# Reshaping a minibinder for a bacterial flavodoxin domain

The starting design is a helical minibinder of 94 residues, modelled against the loops and neighbouring helices of a bacterial flavodoxin domain-containing protein.

Target sequence: MTTIHILFGTESGNAEMAADDIAEALQGQGFDTDITELSEADTSSLAEMELAVFVTSTYGEGSLPETAEPFHHTLITELPDLSNLHYAAFGLGDSGYETFNNGIETLRAALDRLGAQQIGETAKHDAASGESVTDVASTWAQTLMSLIPA

Starting binder: SRKDVARRVEKVIDDALDGGAEEDNVEEAAEDLKDILEENLELLGRNAKDFEAYVELLEEVKDDPEDAKIALDLAMRQRSEPMPFDRDRFERLR

The binder's first helix lies across target G13, N14 and M17, with its K3 and R7 forming salt bridges to target D20 and D21. Binder R46 pairs with target E11 and E66, while binder R77 and R89 meet target D94. The binder loop E81–M83 nestles against target T58–G60 and Y97.

Every structure and change in binding here is predicted, not measured. All substitutions are in the binder, and each variant is compared with the running best.

## 1. What do A6→K, R77→K and E81→M do together?

Computed binding goes down sharply, and the variant has no reliable placement. Binder A6 sat against target G13 and N14, R77 paired with target D94, and E81 hydrogen-bonded to target T99 and the D94 backbone. Crowding at position 6 or lost polar bonds could be responsible.

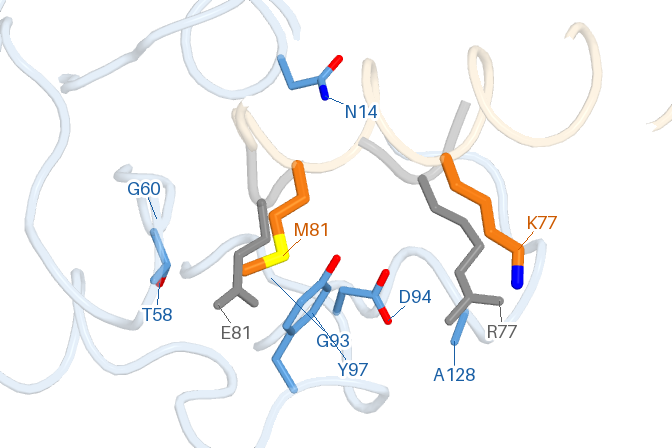
E81→M and R77→K near target T58, D94 and Y97, with old side chains in gray, new ones in orange and target residues in blue. Dashes in these pictures mark polar contacts in a single prediction; the discussion ignores those that don't recur across predictions.

## 2. How do R7→Y, E81→S and R89→Y fare?

They bring a large predicted loss, with no dependable pose. Tyrosines cannot reproduce the arginines' salt bridges to target D21 and D94, and serine has less reach than glutamate. Any of these could matter.

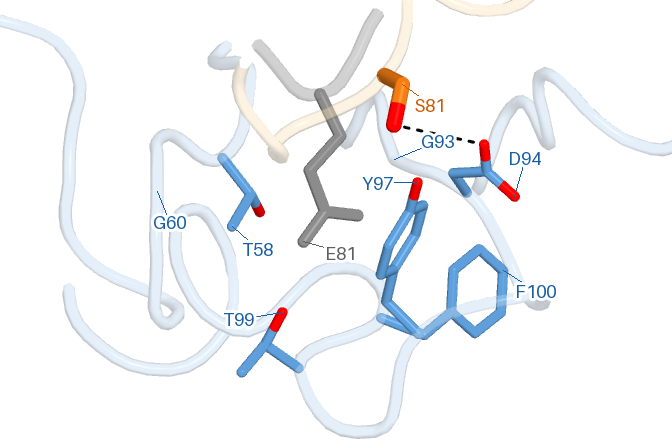
E81→S among target T58, D94, Y97 and T99.

## 3. What about R77→E alone?

It is predicted to be severely damaging, and the binder's placement becomes uncertain. The arginine, in helix 4, paired with target D94 and rested against A127 and A128. Reversing its charge probably turns attraction into repulsion.

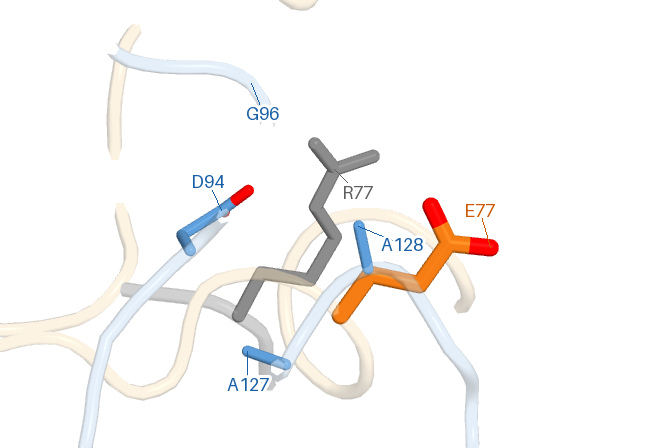
R77→E, overlaid on the earlier pose, beside target D94, A127 and A128.

## 4. What follows from R77→K, R79→Y and S80→D?

The variant is predicted to bind far worse and finds no convincing pose. Binder R79 had hydrogen-bonded to target S12, while S80 only grazed the surface near target N14 and G93. Keeping a positive charge at position 77 is not enough in this combination.

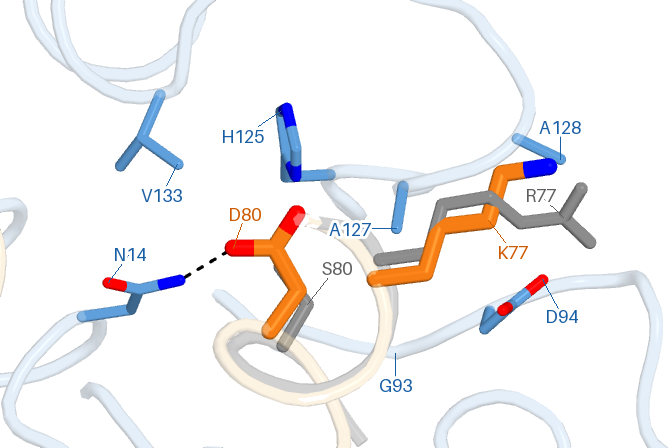
S80→D and R77→K near target N14, D94 and H125.

## 5. How does the binder respond to E10→Q and M83→R?

Computed binding goes up, and this variant becomes the running best. In the loop, R83 keeps methionine's contacts with target G60 and Y97, reaches E61, and adds hydrogen bonds to T99 and the G60 backbone. Binder Q10 only brushes the target but removes a negative charge near an acidic surface. The new bonds are a plausible cause, though either substitution may contribute.

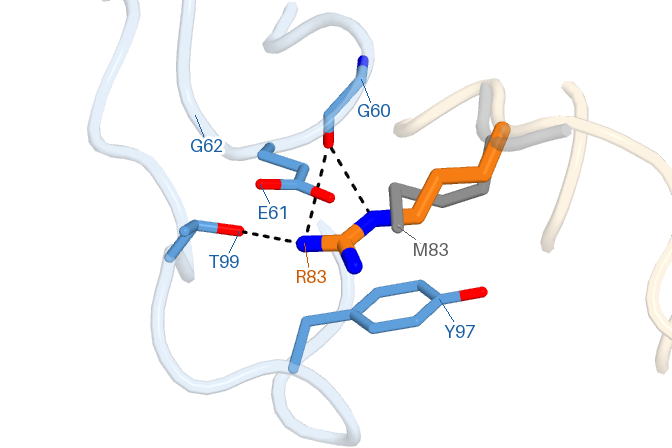
M83→R beside target G60, E61, Y97 and T99.

## 6. What do R46→K, R77→Y and R83→L change?

The variant underperforms badly in silico. Binder K46 retains salt bridges to target E11 and E66, but Y77 loses the one to target D94. Leucine at 83 still touches target G60 and Y97 without arginine's hydrogen bonds. The missing polar contacts are the likeliest explanation.

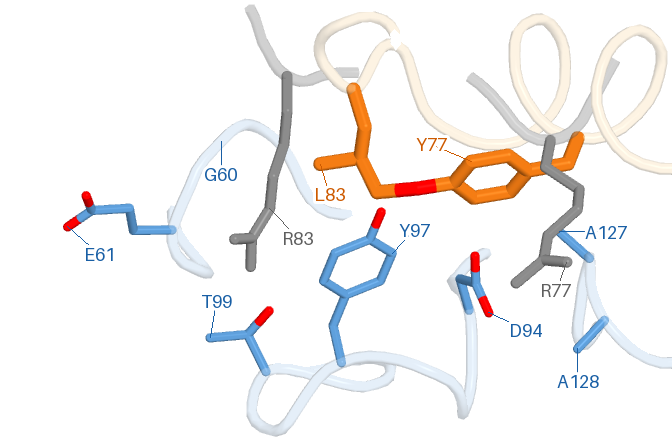
R77→Y and R83→L near target G60, D94, Y97 and A127.

## 7. What happens with R2→W and A6→I?

A large predicted loss follows, leaving no trustworthy pose. These helix 1 positions lay against the target, R2 at T10 and A6 at G13, N14 and M17. A broad ring or a branched side chain may not fit so close to the surface.

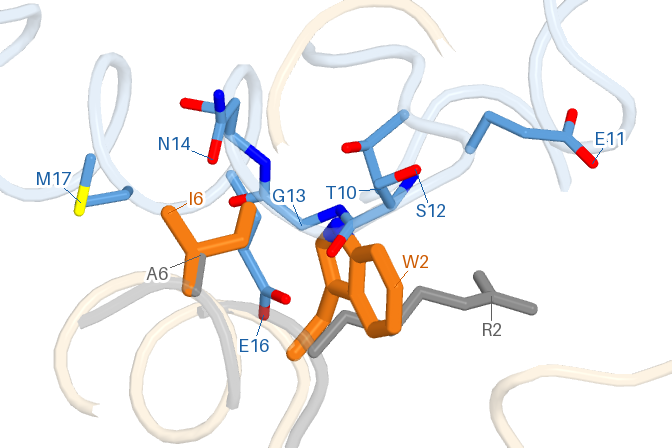
R2→W and A6→I, overlaid on the earlier pose, near target T10, G13, N14 and M17.

## 8. How do S1→N and E81→K compare?

They are predicted to be very damaging, and the pose is unresolved. Binder S1 hardly met the target, so suspicion falls on position 81. Lysine cannot accept a hydrogen bond from the target's D94 backbone as glutamate can.

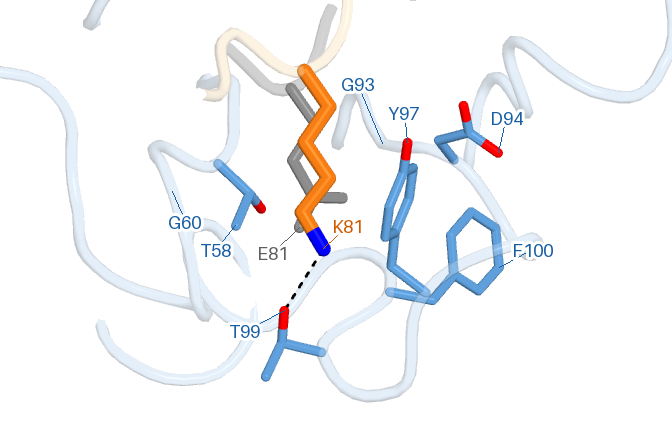
E81→K among target T58, D94, Y97 and T99.

## 9. What comes of A30→V, R79→M and E81→D?

The result is a predicted gain, and all three join the running best. The shorter D81 keeps its bond to the target's D94 backbone but gives up the one to T99. Binder M79 still rests on target S12 without hydrogen bonding, and V30, in helix 2, makes no lasting contact.

Elsewhere, the backbones of binder L44 and R46 gain bonds to target S12 and E11, while binder N47 loses its bond to E11. The binder may have settled differently, but no single substitution can take the credit.

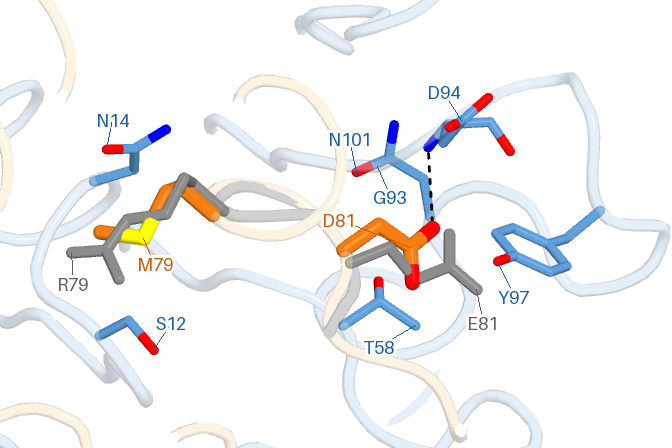
E81→D and R79→M near target S12, G93, D94 and Y97.

## 10. What does R46→D do?

Computed binding falls steeply. This loop arginine lay against target Y59 and formed salt bridges with E11, E66 and E69. Aspartate makes no persistent contact, as might be expected of a short, negative side chain facing an acidic cluster.

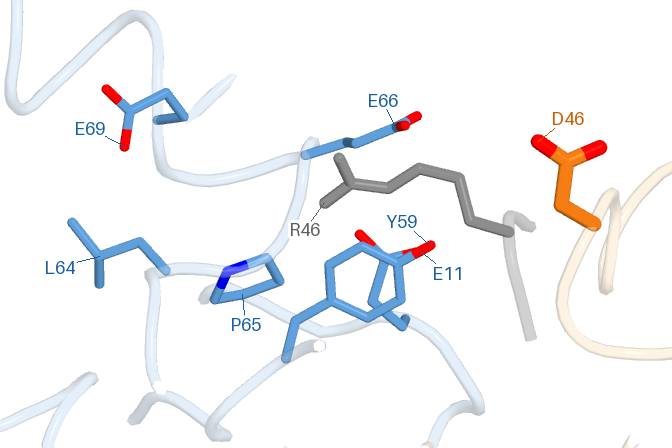
R46→D beside target E11, Y59, E66 and E69.

## 11. How do L44→F, D81→Y and R83→M fare?

The variant is predicted to bind far worse. Binder Y81 makes broad contact, reaching target F100 and hydrogen-bonding to G60 and T99. However, M83 loses arginine's bonds to those same partners, and position 44 loses its backbone bond to target S12. The ring's extra contact apparently does not make up for the combined changes.

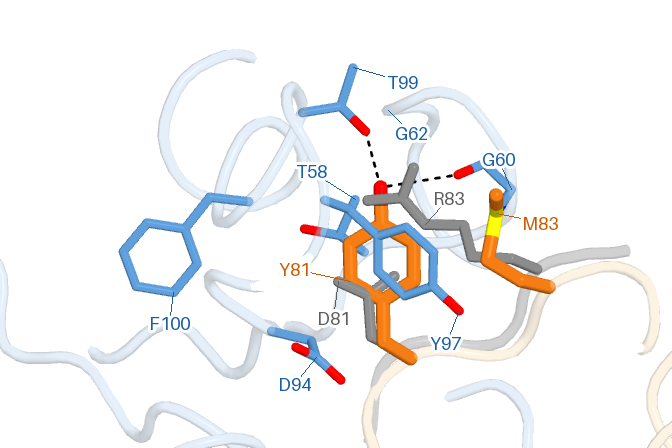
D81→Y and R83→M among target G60, Y97, T99 and F100.

## 12. What about R46→V?

It produces a large predicted loss. Valine only skims target Y59, and the salt bridges to the glutamate cluster disappear. Since a neutral residue also fares poorly, losing arginine's charge and reach seems costly even without repulsion.

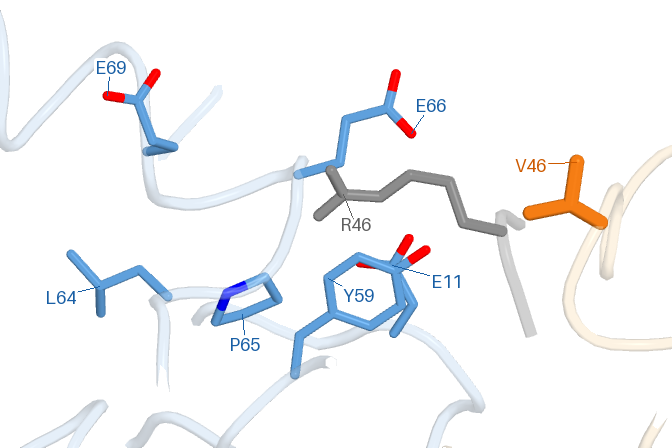
R46→V beside target E11, Y59, E66 and E69.

## 13. What is the effect of L43→V, G45→E and R89→K?

Computed binding goes down a long way. In helix 5, K89 stays against target Y97 but loses the hydrogen bond to it and the salt bridge to D94. Binder D81 now sits close to that like-charged aspartate, which may add repulsion. Backbone bonds from binder L44 and R46 also vanish, so the damage could arise in either region.

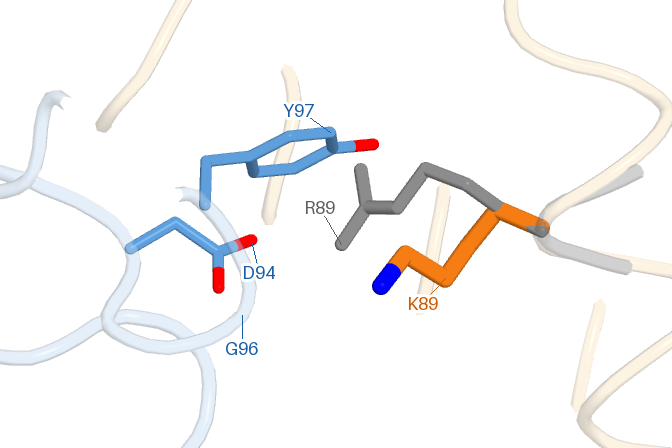
R89→K near target D94, G96 and Y97.

## 14. Where do N47→I, R77→Y and S80→Y lead?

This variant underperforms heavily in silico and cannot be placed with confidence. The original residues had polar partners on the target: S12, D94 and N14, respectively. The replacements may break those links, and tyrosine may be too large for the space serine occupied.

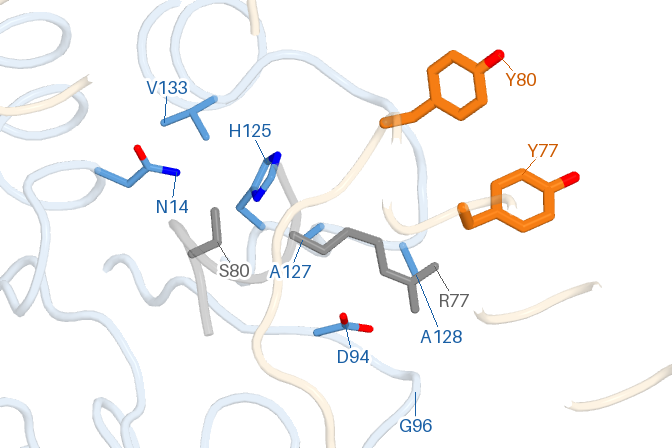
R77→Y and S80→Y, overlaid on the earlier pose, near target N14, D94 and A127.

## 15. What do K3→M, N47→D and S80→N do?

They are predicted to be highly damaging. Binder M3 preserves lysine's packing but lacks its salt bridge to target D20. D47, in helix 3, loses the bond to target S12 and puts a negative charge near E11. Binder N80 still bonds to target N14, making the other substitutions stronger suspects.

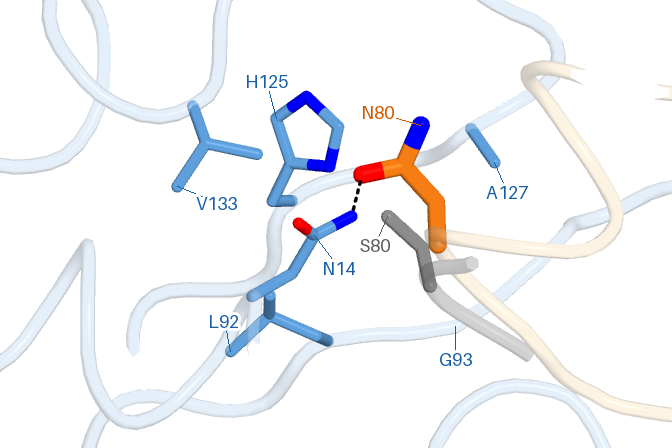
S80→N beside target N14, L92 and A127.

## 16. How does V5→P affect the design?

It is predicted to be advantageous and enters the running best. Neither side chain makes sustained contact with the target. Nearby, binder S1 gains a hydrogen bond to target E16, R2 switches its salt bridge from target E37 to E66, and A6 loses contact with target N14. Proline is often accommodated near the start of a helix and may reposition this tip, though direct contacts do not explain the gain.

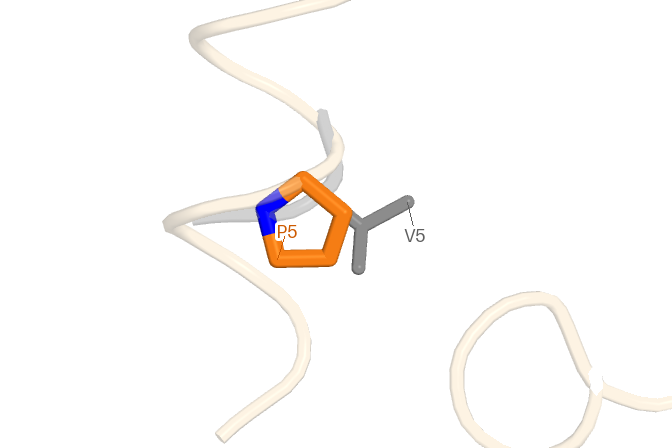
V5→P, with no target residue close enough to be drawn.

## 17. What happens with K3→Q, L44→G and N47→R?

The variant is predicted to bind much worse. Binder Q3 keeps its packing but forfeits the salt bridge to target D20. Positions 44 and 47 both lose their hydrogen bonds to target S12, and R47's new contact with target Y59 seems insufficient compensation.

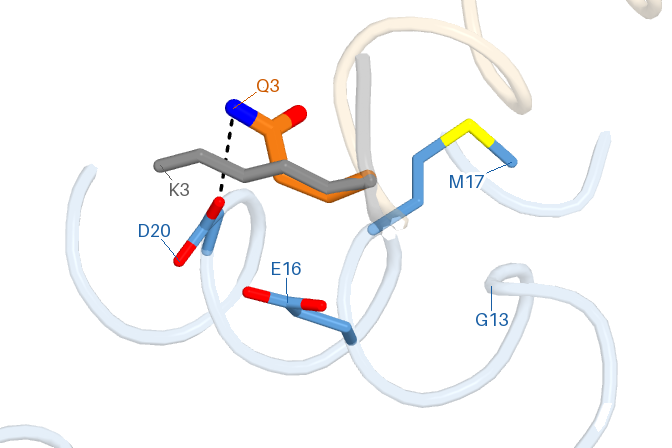
K3→Q near target E16, M17 and D20.

## 18. What does P82→G change?

It causes a large predicted loss. Glycine preserves the backbone hydrogen bond with target G60 but lacks the ring that pressed against E11 and Y59. Lost packing and a more flexible loop are both plausible causes.

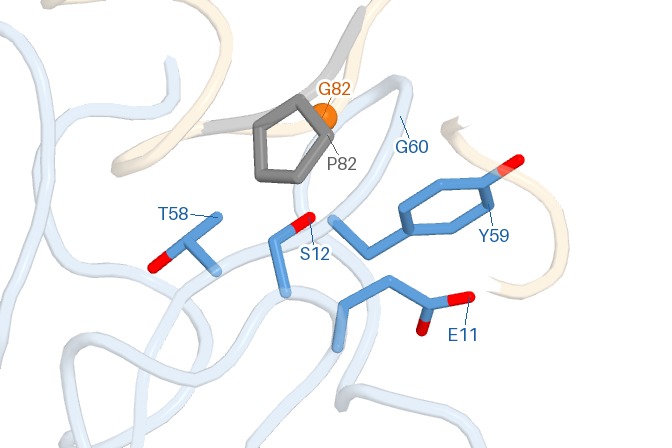
P82→G beside target E11, Y59 and G60.

## What this target wants from a binder

The overall best is variant 16, which carries V5→P, E10→Q, A30→V, R79→M, E81→D and M83→R. It far outperforms the starting design in silico and has a confidently predicted interface.

Final binder: SRKDPARRVQKVIDDALDGGAEEDNVEEAVEDLKDILEENLELLGRNAKDFEAYVELLEEVKDDPEDAKIALDLAMRQMSDPRPFDRDRFERLR

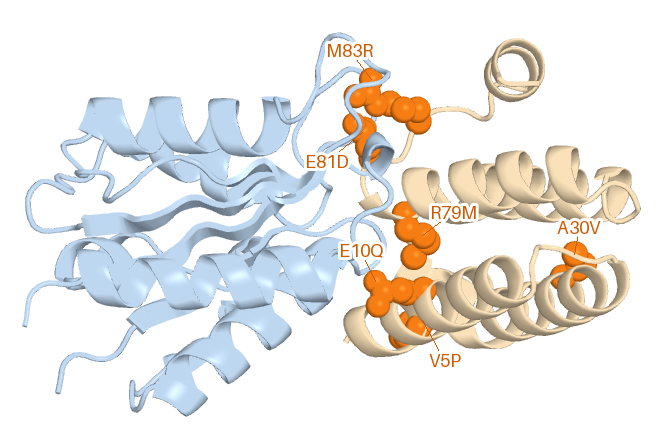
The final complex, with the target in pale blue, the binder in pale orange and side chains that differ from the start as orange spheres.

The predictions favor long, positive side chains facing the target's acidic patches. Single substitutions make the clearest case for binder R46, at target E11, E66 and E69, and binder R77, at target D94. Combined substitutions also point to keeping binder K3 near target D20 and binder R89 near target D94 and Y97.

In the binder loop at 81–83, they favor an acidic residue that bonds to the target's D94 backbone, a proline against target Y59, and an arginine that bonds to target G60 and T99. Of these, only the proline is tested alone. Small residues at binder positions 6 and 80 and the bonds from L44 and N47 to target S12 also look worth preserving, while proline at position 5 appears to help indirectly.

The predictions argue against acidic residues at binder position 46 or 77, valine at 46 and glycine at 82. More tentatively, they disfavor trading salt bridges for hydrophobic bulk, even where the new side chain still touches the target.